# Heme Oxygenase and a Small Helical Binder: Reading an Interface Substitution by Substitution

The starting design is a 63-residue minibinder that lays its first and third helices against the target, heme oxygenase from Blastococcus, an enzyme family that breaks down heme. Everything reported here, structures and outcomes alike, is a model's prediction; none of it has been measured at the bench.

Target sequence: MADVLRLLRTGTADGHQDVERTLDLLDPALSRRRLTAVLARMHGFWGAAEAGLEEWARWSPADAAAVDWPRRRRAGLFATDLQVLGGEAAEGAPDLAPVNGTDEALGRLYVLEGSTLGGVFIDRHLAGLPEFAGVRLRCFSPYGSETGAMWHAFRRAARDRVAAGGDADAMVASARDTFGALAHWCRPAAVAA

Starting design: MPILWFLSDVVQTKNEKKALDRVDRFGRRYPGLSKDQVAFMRELVVKYVEAGDDDDDDDDDDD

Folding the sequences together gives this model.
């Protein structure tokens, strides 16, 4: 019997590679200007993506509580970090479907939450770049010492949902769509170099 | 290189030694990563992998 986390991993392998190539945050020549452009896009994406999750949480509060949705909000951290860098909010909005149910919500959250462990690595990379001396960002690694526990708890919530009769295919499709939308939305920032 | 989402996948590996082997293979696949960066990645895996859950005898495929 396939584990839903394995289905999510295999179903999104190409999607997350496309996003990572678009963002290119480990570039040793990463400039403050390019990071600011990327964060402006990421801020817009998290804002729109989380707005859909907030709507879902209003209609499905028990399901939202089960995944500890309130603790997973990051859009404000992206906004604060963008101000730290002196950047402005991106114009327009990403093309995101509504979050129609809990399976779709968990698929989206897989993408959003799955970036937080790698965010610790990104923070270390930025600390080693001279252009970012004295710059401290919060959006990449929001949970500090609880980073592992937050990811583990998300994985358990996704497994519990499917064990209780949730639609694993809908969850995977939502995760794939979220990665695709993120890559598309962030593409102008990659070109901005 | 797919760094942001790689670690969240690796910590699903239920065996620390297997997870560290995945990190080492990742470092060889992407030679732009320095030795120190791979060592830091190994440190994060040790910190974030929860010990010994043997619910299933599953081995993850290579990246």
């Amino acid at each position: 019997m396939a584990d839903v986390l394995r289905l999510l991993r295999t179903g999104t392998a190409d999607g997350h590679q496309d996003v990572e190539r678009t963002l290119d945050l480990l570039d040793p020549a990463l400039s403050r200007r390019r990071l600011t452009a990327v964060l402006a896009r990421m801020h817009g994406f998290w804002g729109a993506a989380e707005a859909g999750l907030e709507e879902w949480a209003r209609w499905s509060p028990a399901d939202a509580a089960a995944v500890d949705w309130p603790r997973r909000r990051r859009a404000g951290l992206f906004a604060t970090d963008l101000q730290v860098l002196g950047g402005e909010a991106a114009e327009g909005a990403p093309d995101l479907a509504p979050v129609n149910g809990t399976d779709e919500a968990l698929g989206r959250l897989y993408v959003l939450e799955g970036s937080t462990l790698g965010g610790v690595f990104i923070d270390r990379h930025l600390a080693g770049l001279p252009e970012f001396a004295g710059v401290r960002l919060r959006c990449f690694s929001p949970y500090g010492s609880e980073t592992g526990a937050m990811w583990h708890a998300f994985r358990r919530a996704a497994r519990d949902r499917v064990a209780a009769g949730g639609d694993a295919d809908a969850m995977v499709a939502s995760a794939r769509d979220t990665f695709g939308a993120l890559a598309h939305w962030c593409r102008p920032a990659a070109v901005a170099a | 290189m797919p760094i942001l989402w790689f670690l969240s996948d690796v910590v699903q590996t239920k065996n620390e030694k297997k997870a560290l082997d995945r990190v080492d293979r990742f470092g060889r696949r992407y030679p732009g990563l320095s030795k120190d960066q791979v060592a830091f990645m190994r440190e994060l895996v040790v910190k974030y992998v929860e010990a010994g859950d043997d619910d299933d005898d599953d081995d993850d495929d290579d990246d």

Helix 1 of the binder supplies most of the contacts. Its W5 sits among target residues H16, V19, E20, G114, S115, F179 and L182, while L4 rests on E20, G118 and I122. Binder D9 forms a salt bridge with target R9. On helix 3, Q37, F40, M41 and L44 gather around target F121, and Y48 reaches L117, T147 and G148. The chain ends in an acidic tail, where D58 and D60 pair with target R6.

Each candidate below carries two substitutions and is compared with the reference, the best design up to that point. Because substitutions travel in pairs, an outcome belongs to the pair.

## L7S + D59A

In the reference, L7 on helix 1 packs against target L117, and D59 in the tail has no steady contact. The candidate is inferior by the score, and the reference stays. S7 still touches L117 and its side chain hydrogen-bonds to the backbone of G114, but S8 loses its own bond to G114, and L4 loses its contact and backbone hydrogen bond with G118. A likely reason is that small, polar serine offers L117 less greasy surface than leucine.

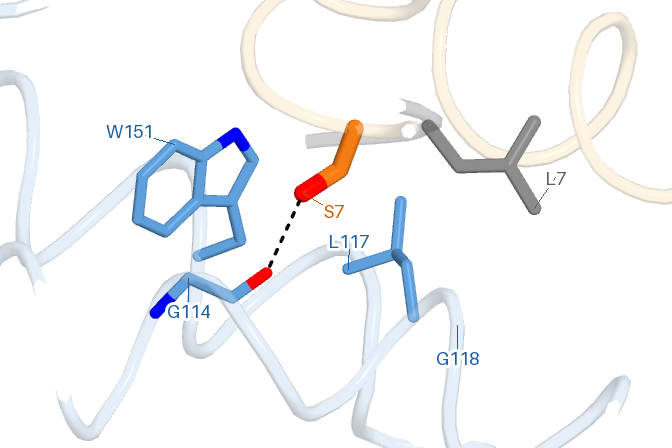
Close-up of L7S, with the old side chain in gray, the new one in orange and target residues G114, L117, G118 and W151 in blue. The close-ups each come from a single predicted structure, whose polar contacts are dashed; the text counts only contacts that most of the models share.

## M1L + L44I

M1, at the start of the binder, packs on target L26; L44, on helix 3, packs on V120 and F121. Predicted affinity falls, so neither substitution is kept. Yet L1 still meets L26, and I44 still meets V120 and F121. These are swaps of one greasy side chain for another, and the contacts do not explain the loss.

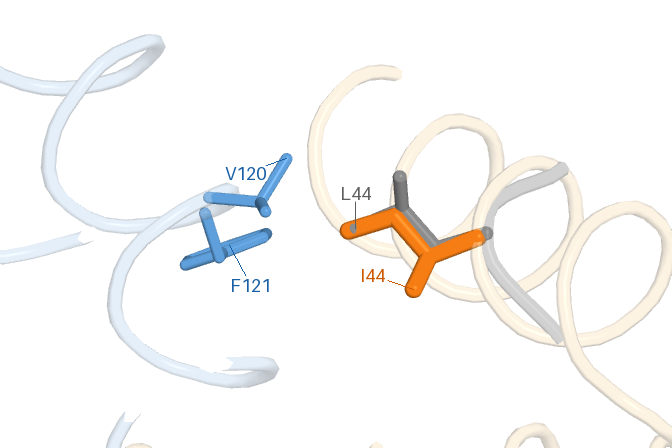
Close-up of L44I beside target residues V120 and F121.

## L33Y + D62Y

L33, in the loop before helix 3, packs on target F121. D62, near the end of the tail, comes only loosely near target R9. Predicted affinity falls sharply and the reference holds. The model does not settle on a trustworthy placement for this candidate, so its new contacts cannot be read. One plausible factor is charge: tyrosine at 62 removes a negative side chain from the neighborhood of a positive one.

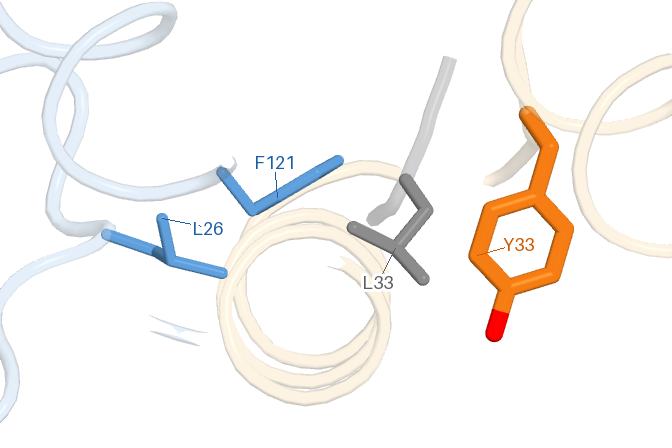
Close-up of L33Y, the variant laid onto the earlier design's pose, with target residues L26 and F121.

## L4K + Q12M

L4 packs on target E20, G118 and I122, and its backbone hydrogen-bonds to E20 and to the backbone of G118. Q12, further along helix 1, packs on target L5 and R155. This candidate is far inferior by the score and is set aside. The predicted complex is too uncertain to assign contacts to K4 or M12. Lysine could in principle attract E20, but its charge probably suits the greasy contact with I122 poorly.

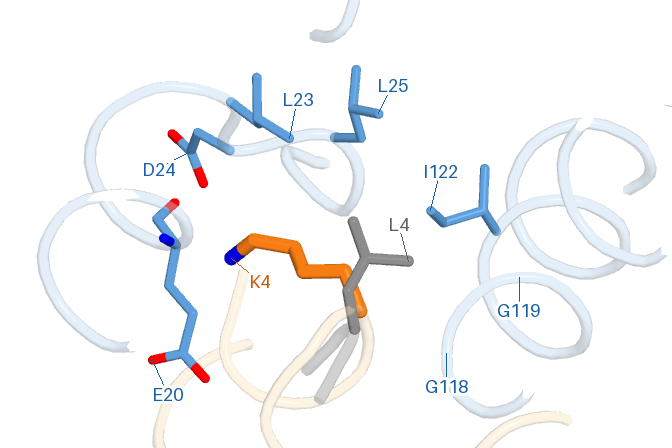
Close-up of L4K, with target residues E20, L23, D24, L25, G118, G119 and I122.

## D9N + L33F

Binder D9 packs on target R9 and forms a salt bridge with it; L33 packs on F121. A large drop in predicted affinity follows, and both residues stay as they were. No reliable placement emerges, so the fate of each contact is unknown. Still, asparagine is neutral and cannot replace the salt bridge to R9, which may be part of the cost.

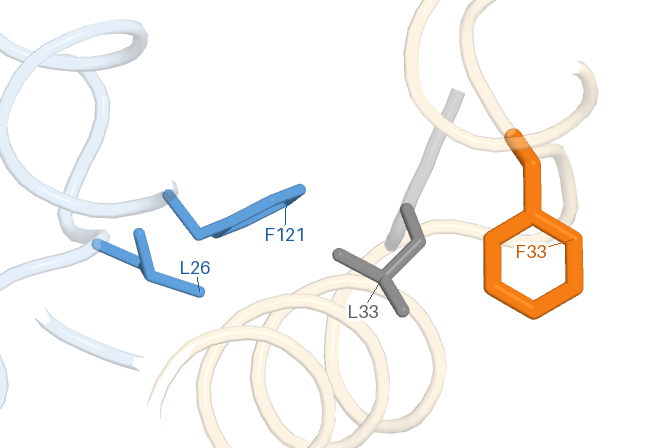
Close-up of L33F, the variant laid onto the earlier design's pose, with target residues L26 and F121.

## L4N + Q12F

The same two positions return with different chemistry: L4 against E20, G118 and I122, and Q12 against L5 and R155. By the score the candidate is much inferior, and the reference is unchanged. Once more the modelled position is not dependable enough to list contacts. Asparagine is polar, and likely a weak replacement for leucine beside I122.

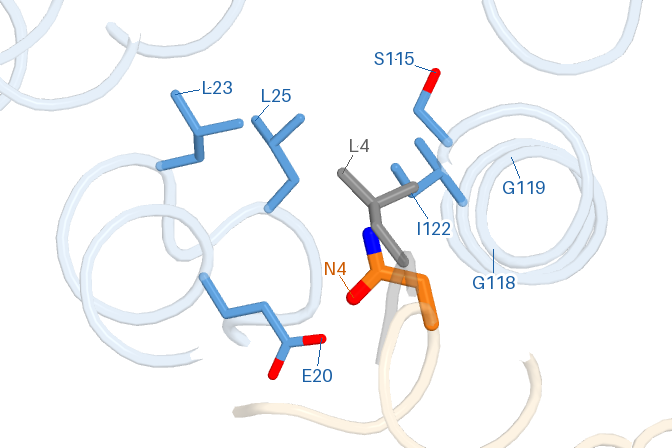
Close-up of L4N, with target residues E20, L23, L25, S115, G118, G119 and I122.

## I3L + L4A

I3 packs on target L26 and F121, and its backbone hydrogen-bonds to E20. L4 packs on E20, G118 and I122, with backbone bonds to E20 and G118. Predicted affinity falls, and the pair is dropped. L3 reproduces the contacts of I3. A4 keeps both backbone bonds but loses all of leucine's packing, and M1 also lets go of L26. The probable reason is size: alanine is too short to fill leucine's place.

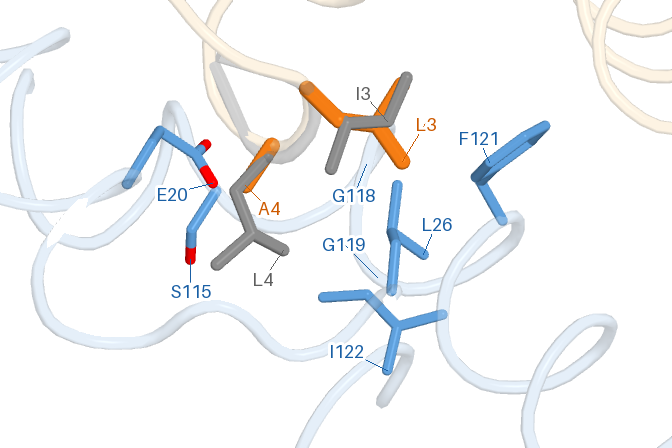
Close-up of I3L and L4A, with target residues E20, L26, S115, G118, G119, F121 and I122.

## I3F + L4N

Here I3 again starts from L26, F121 and its backbone bond to E20, and L4 from its packing on E20, G118 and I122. The candidate is inferior by the score, so the reference carries on. F3 keeps L26 but loses F121 and the backbone bond. N4 keeps only light, passing contacts, with none of leucine's hydrogen bonds. Polar asparagine probably gives this greasy spot too little.

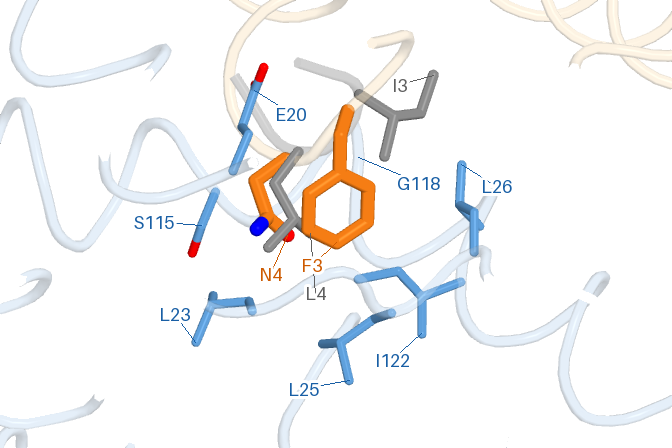
Close-up of I3F and L4N, with target residues E20, L23, L25, L26, S115, G118 and I122.

## L4R + D59G

L4 holds its usual contacts with E20, G118 and I122, while D59 in the tail touches nothing steadily. Predicted affinity drops by a large margin; neither substitution is carried forward. The model gives no placement firm enough to interpret. As with lysine, arginine's charge is a likely mismatch for the greasy part of this site, even with acidic E20 nearby.

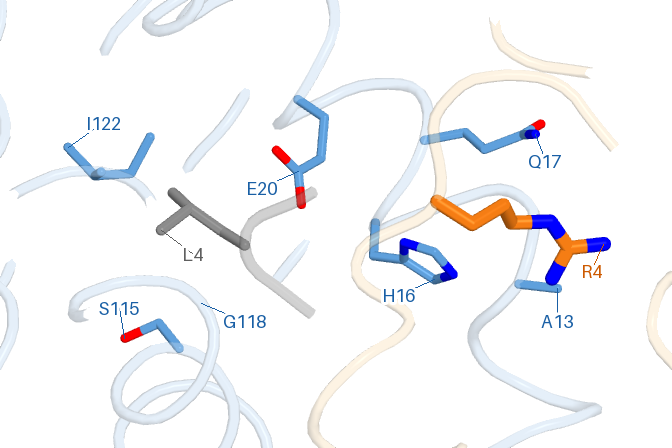
Close-up of L4R, the variant laid onto the earlier design's pose, with target residues A13, H16, Q17, E20, S115, G118 and I122.

## W5Q + Q12D

W5 packs on H16, V19, E20, G114, S115, F179 and L182; its side chain hydrogen-bonds to the backbone of V111 and its backbone to E20. Q12 packs on L5 and R155. The candidate is far superior by the score, and both substitutions enter the reference.

The binder shifts on the target. Q5 gives up most of tryptophan's packing, touches H16 and Q17, and hydrogen-bonds through its side chain to the backbone of A13, keeping the backbone bond to E20. D12 forms salt bridges with target R9 and R155. L4 gains L26 and F121 but loses its backbone bond to G118, and L7 loses its packing on L117. Placing a negative charge beside two arginines is a likely contributor, though the pair cannot be separated.

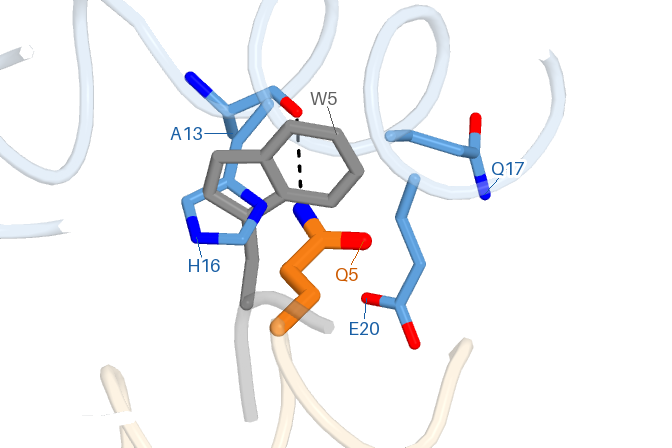
Close-up of W5Q, the old binder laid onto the new pose, with target residues A13, H16, Q17 and E20.

## L4Y + Q5M

In the new reference, L4 packs on E20, L26, G118, F121 and I122, and Q5 has its side-chain bond to the backbone of A13. Predicted affinity falls, and the reference remains. The binder moves again. Y4 retains most of leucine's contacts but not F121; M5 packs on R9, A13 and H16 without either of glutamine's hydrogen bonds. L7 and S8 pick up contacts with L117 and W151, respectively, while I3 loses L26. Methionine's nonpolar side chain cannot replace the bond to A13, a probable cost.

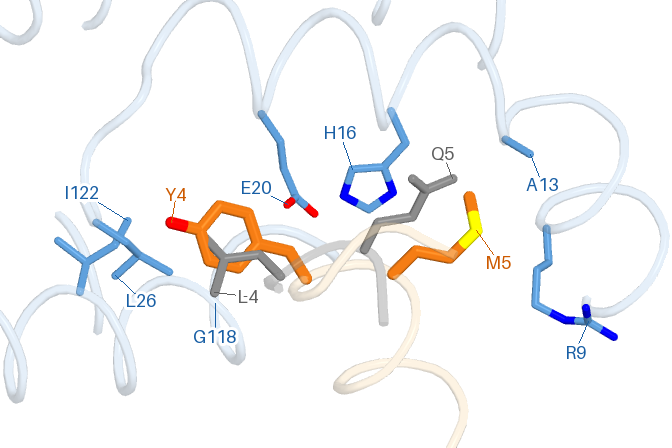
Close-up of L4Y and Q5M, with target residues R9, A13, H16, E20, L26, G118 and I122.

## L4Y + L7Y

L4 is packed as before, whereas L7 now only grazes L117 and G118. The result is a steep fall in predicted affinity, and both leucines stay. The candidate's placement is too doubtful to yield contacts. Two much larger side chains on the same helix may simply be hard to accommodate.

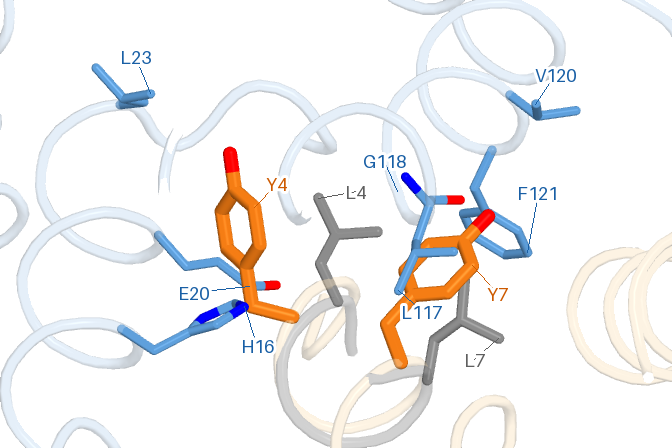
Close-up of L4Y and L7Y, the variant laid onto the earlier design's pose, with target residues H16, E20, L23, L117, G118, V120 and F121.

## Q5Y + D55Y

Q5 touches H16 and Q17 and bonds to A13; D55, in the tail, has no steady contact. By the score this candidate is inferior, and nothing is carried forward. Y5 returns to much of the old tryptophan site, packing on H16, E20, V111, G114, S115 and F179 and hydrogen-bonding to the backbone of V111. The bond to A13 is gone, and as the binder shifts, L4 loses its packing on E20, L26 and G118. Tyrosine's bulk probably favors this other arrangement. Y55 still finds no steady partner.

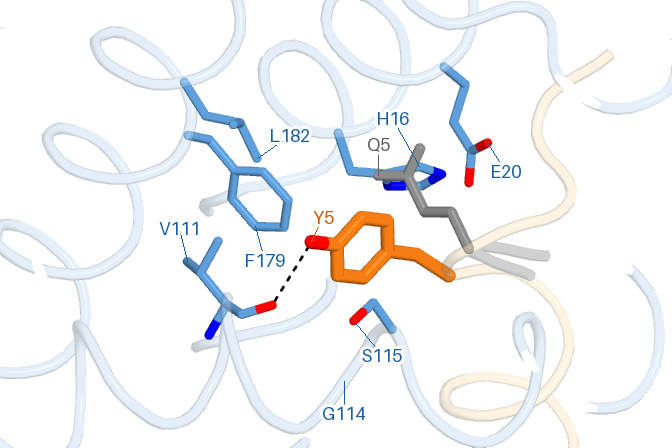
Close-up of Q5Y, the old binder laid onto the new pose, with target residues H16, E20, V111, G114, S115, F179 and L182.

## Q5M + F40Y

Q5 has the contacts just described, and F40 on helix 3 packs on V120, F121 and R124. Predicted affinity falls; the reference does not change. M5 still packs on A13, H16 and Q17 and keeps its backbone bond to E20, but the side-chain bond to A13 disappears, as expected for a nonpolar replacement. Y40 keeps every contact of F40, so its share in the loss is unclear.

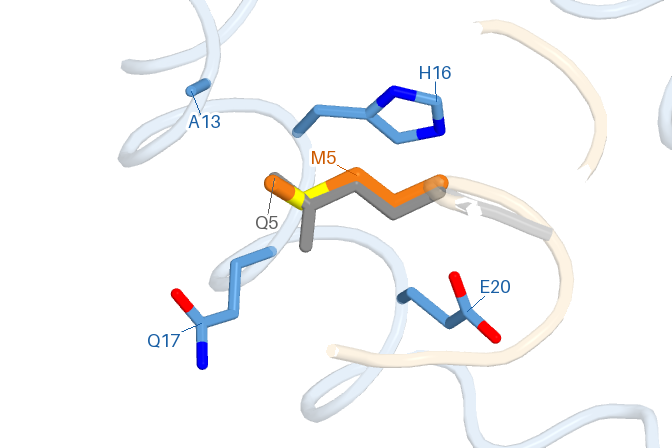
Close-up of Q5M, with target residues A13, H16, Q17 and E20.

## L4D + L33F

L4 packs on E20, L26, G118, F121 and I122; L33 now only brushes F121. The candidate is far inferior by the score and is discarded. D4 hydrogen-bonds through its side chain to the backbone of G118, but it loses leucine's greasy contacts and sits close to E20. Two negative charges side by side likely repel. F33 brushes F121 just as leucine did.

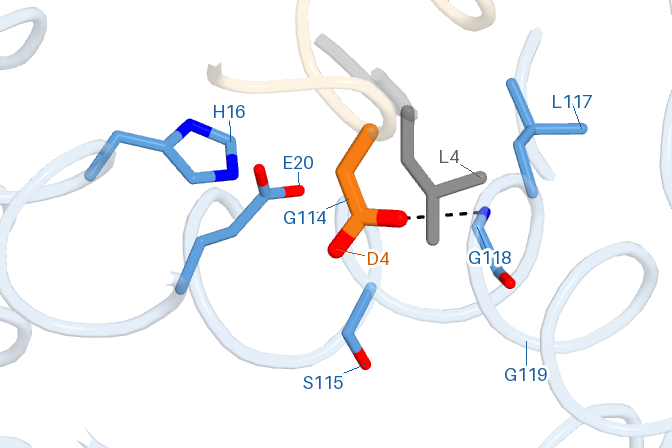
Close-up of L4D, the old binder laid onto the new pose, with target residues H16, E20, G114, S115, L117, G118 and G119.

## I3W + A51L

I3 packs on L26 and F121, with its backbone bonded to E20, and A51, in the loop after helix 3, has no steady contact. Predicted affinity falls heavily, so the reference is kept. The modelled complex is not certain enough to show where W3 or L51 goes. Tryptophan is far bulkier than isoleucine, which may be too much for this spot.

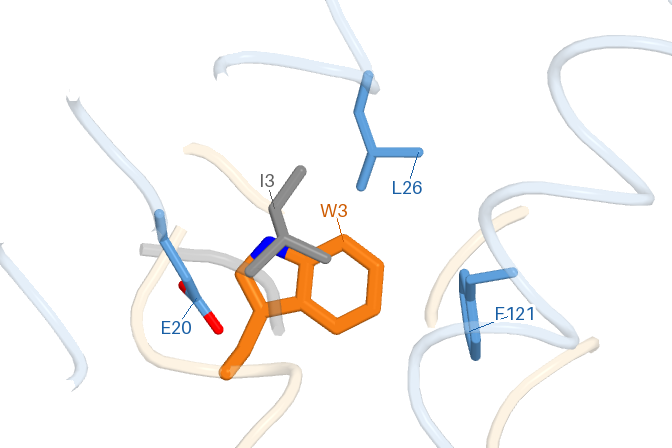
Close-up of I3W, with target residues E20, L26 and F121.

## S8N + L33I

S8, on helix 1, lightly touches H16 and L117, and L33 brushes F121. Predicted affinity rises, and both substitutions join the reference. The side chain of N8 hydrogen-bonds to the backbone of G114, and N8 packs on L117. I33 has no steady contact. Asparagine is longer than serine and still polar, which may help it make both contacts; what I33 contributes is not visible.

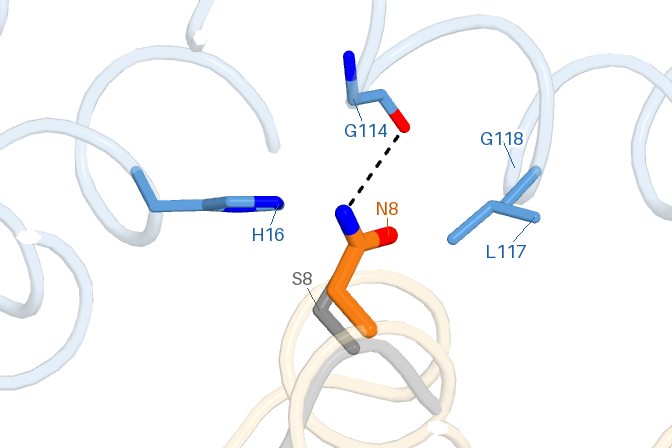
Close-up of S8N, with target residues H16, G114, L117 and G118.

## The Resulting Design

The last reference is the overall best, far superior to the starting design by the score. It carries W5Q, Q12D, S8N and L33I.

Final design: MPILQFLNDVVDTKNEKKALDRVDRFGRRYPGISKDQVAFMRELVVKYVEAGDDDDDDDDDDD

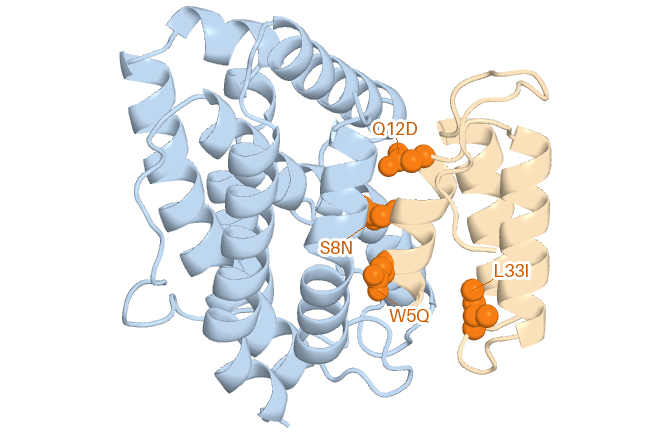
The whole final complex, with the target in pale blue, the binder in pale orange and the side chains that differ from the start as orange spheres.

## What This Target Wants from a Binder

The predictions favor a helix 1 that mixes greasy and polar side chains in a set order. Position 4 wants leucine, set among E20, L26, G118, F121 and I122. Lysine, arginine, asparagine, aspartate, alanine and tyrosine all appear there in losing pairs, so charge, polarity, lost size and added bulk are all suspect. Position 3 favors isoleucine, against L26 and F121; leucine, phenylalanine and tryptophan bring no gain, though always with a partner.

Position 5 favors glutamine, which can bond to the backbone of A13. Methionine and tyrosine both lose that bond and fare worse. Positions 9 and 12 favor aspartate, facing the positive R9 and, for D12, R155 as well. At position 8, asparagine reaches the backbone of G114 and L117, but its benefit is not isolated from L33I. At position 7, serine and tyrosine both fail to improve on leucine, again in pairs.

Helix 3 calls for greasy and aromatic residues around V120 and F121, with Y48 on L117, T147 and G148. L44I and F40Y keep their contacts yet sit in losing pairs, so there is little reason to disturb either residue. In the loop at 33, the larger aromatics tyrosine and phenylalanine occur only in heavy losses, while isoleucine belongs to a gain. In the acidic tail, D60 pairs with R6, and none of the tail substitutions tried comes with an improvement.

The main things to avoid, as far as these predictions go, are charge or bulk at position 4, loss of the polar side chain at position 5, and loss of negative charge facing the target's arginines.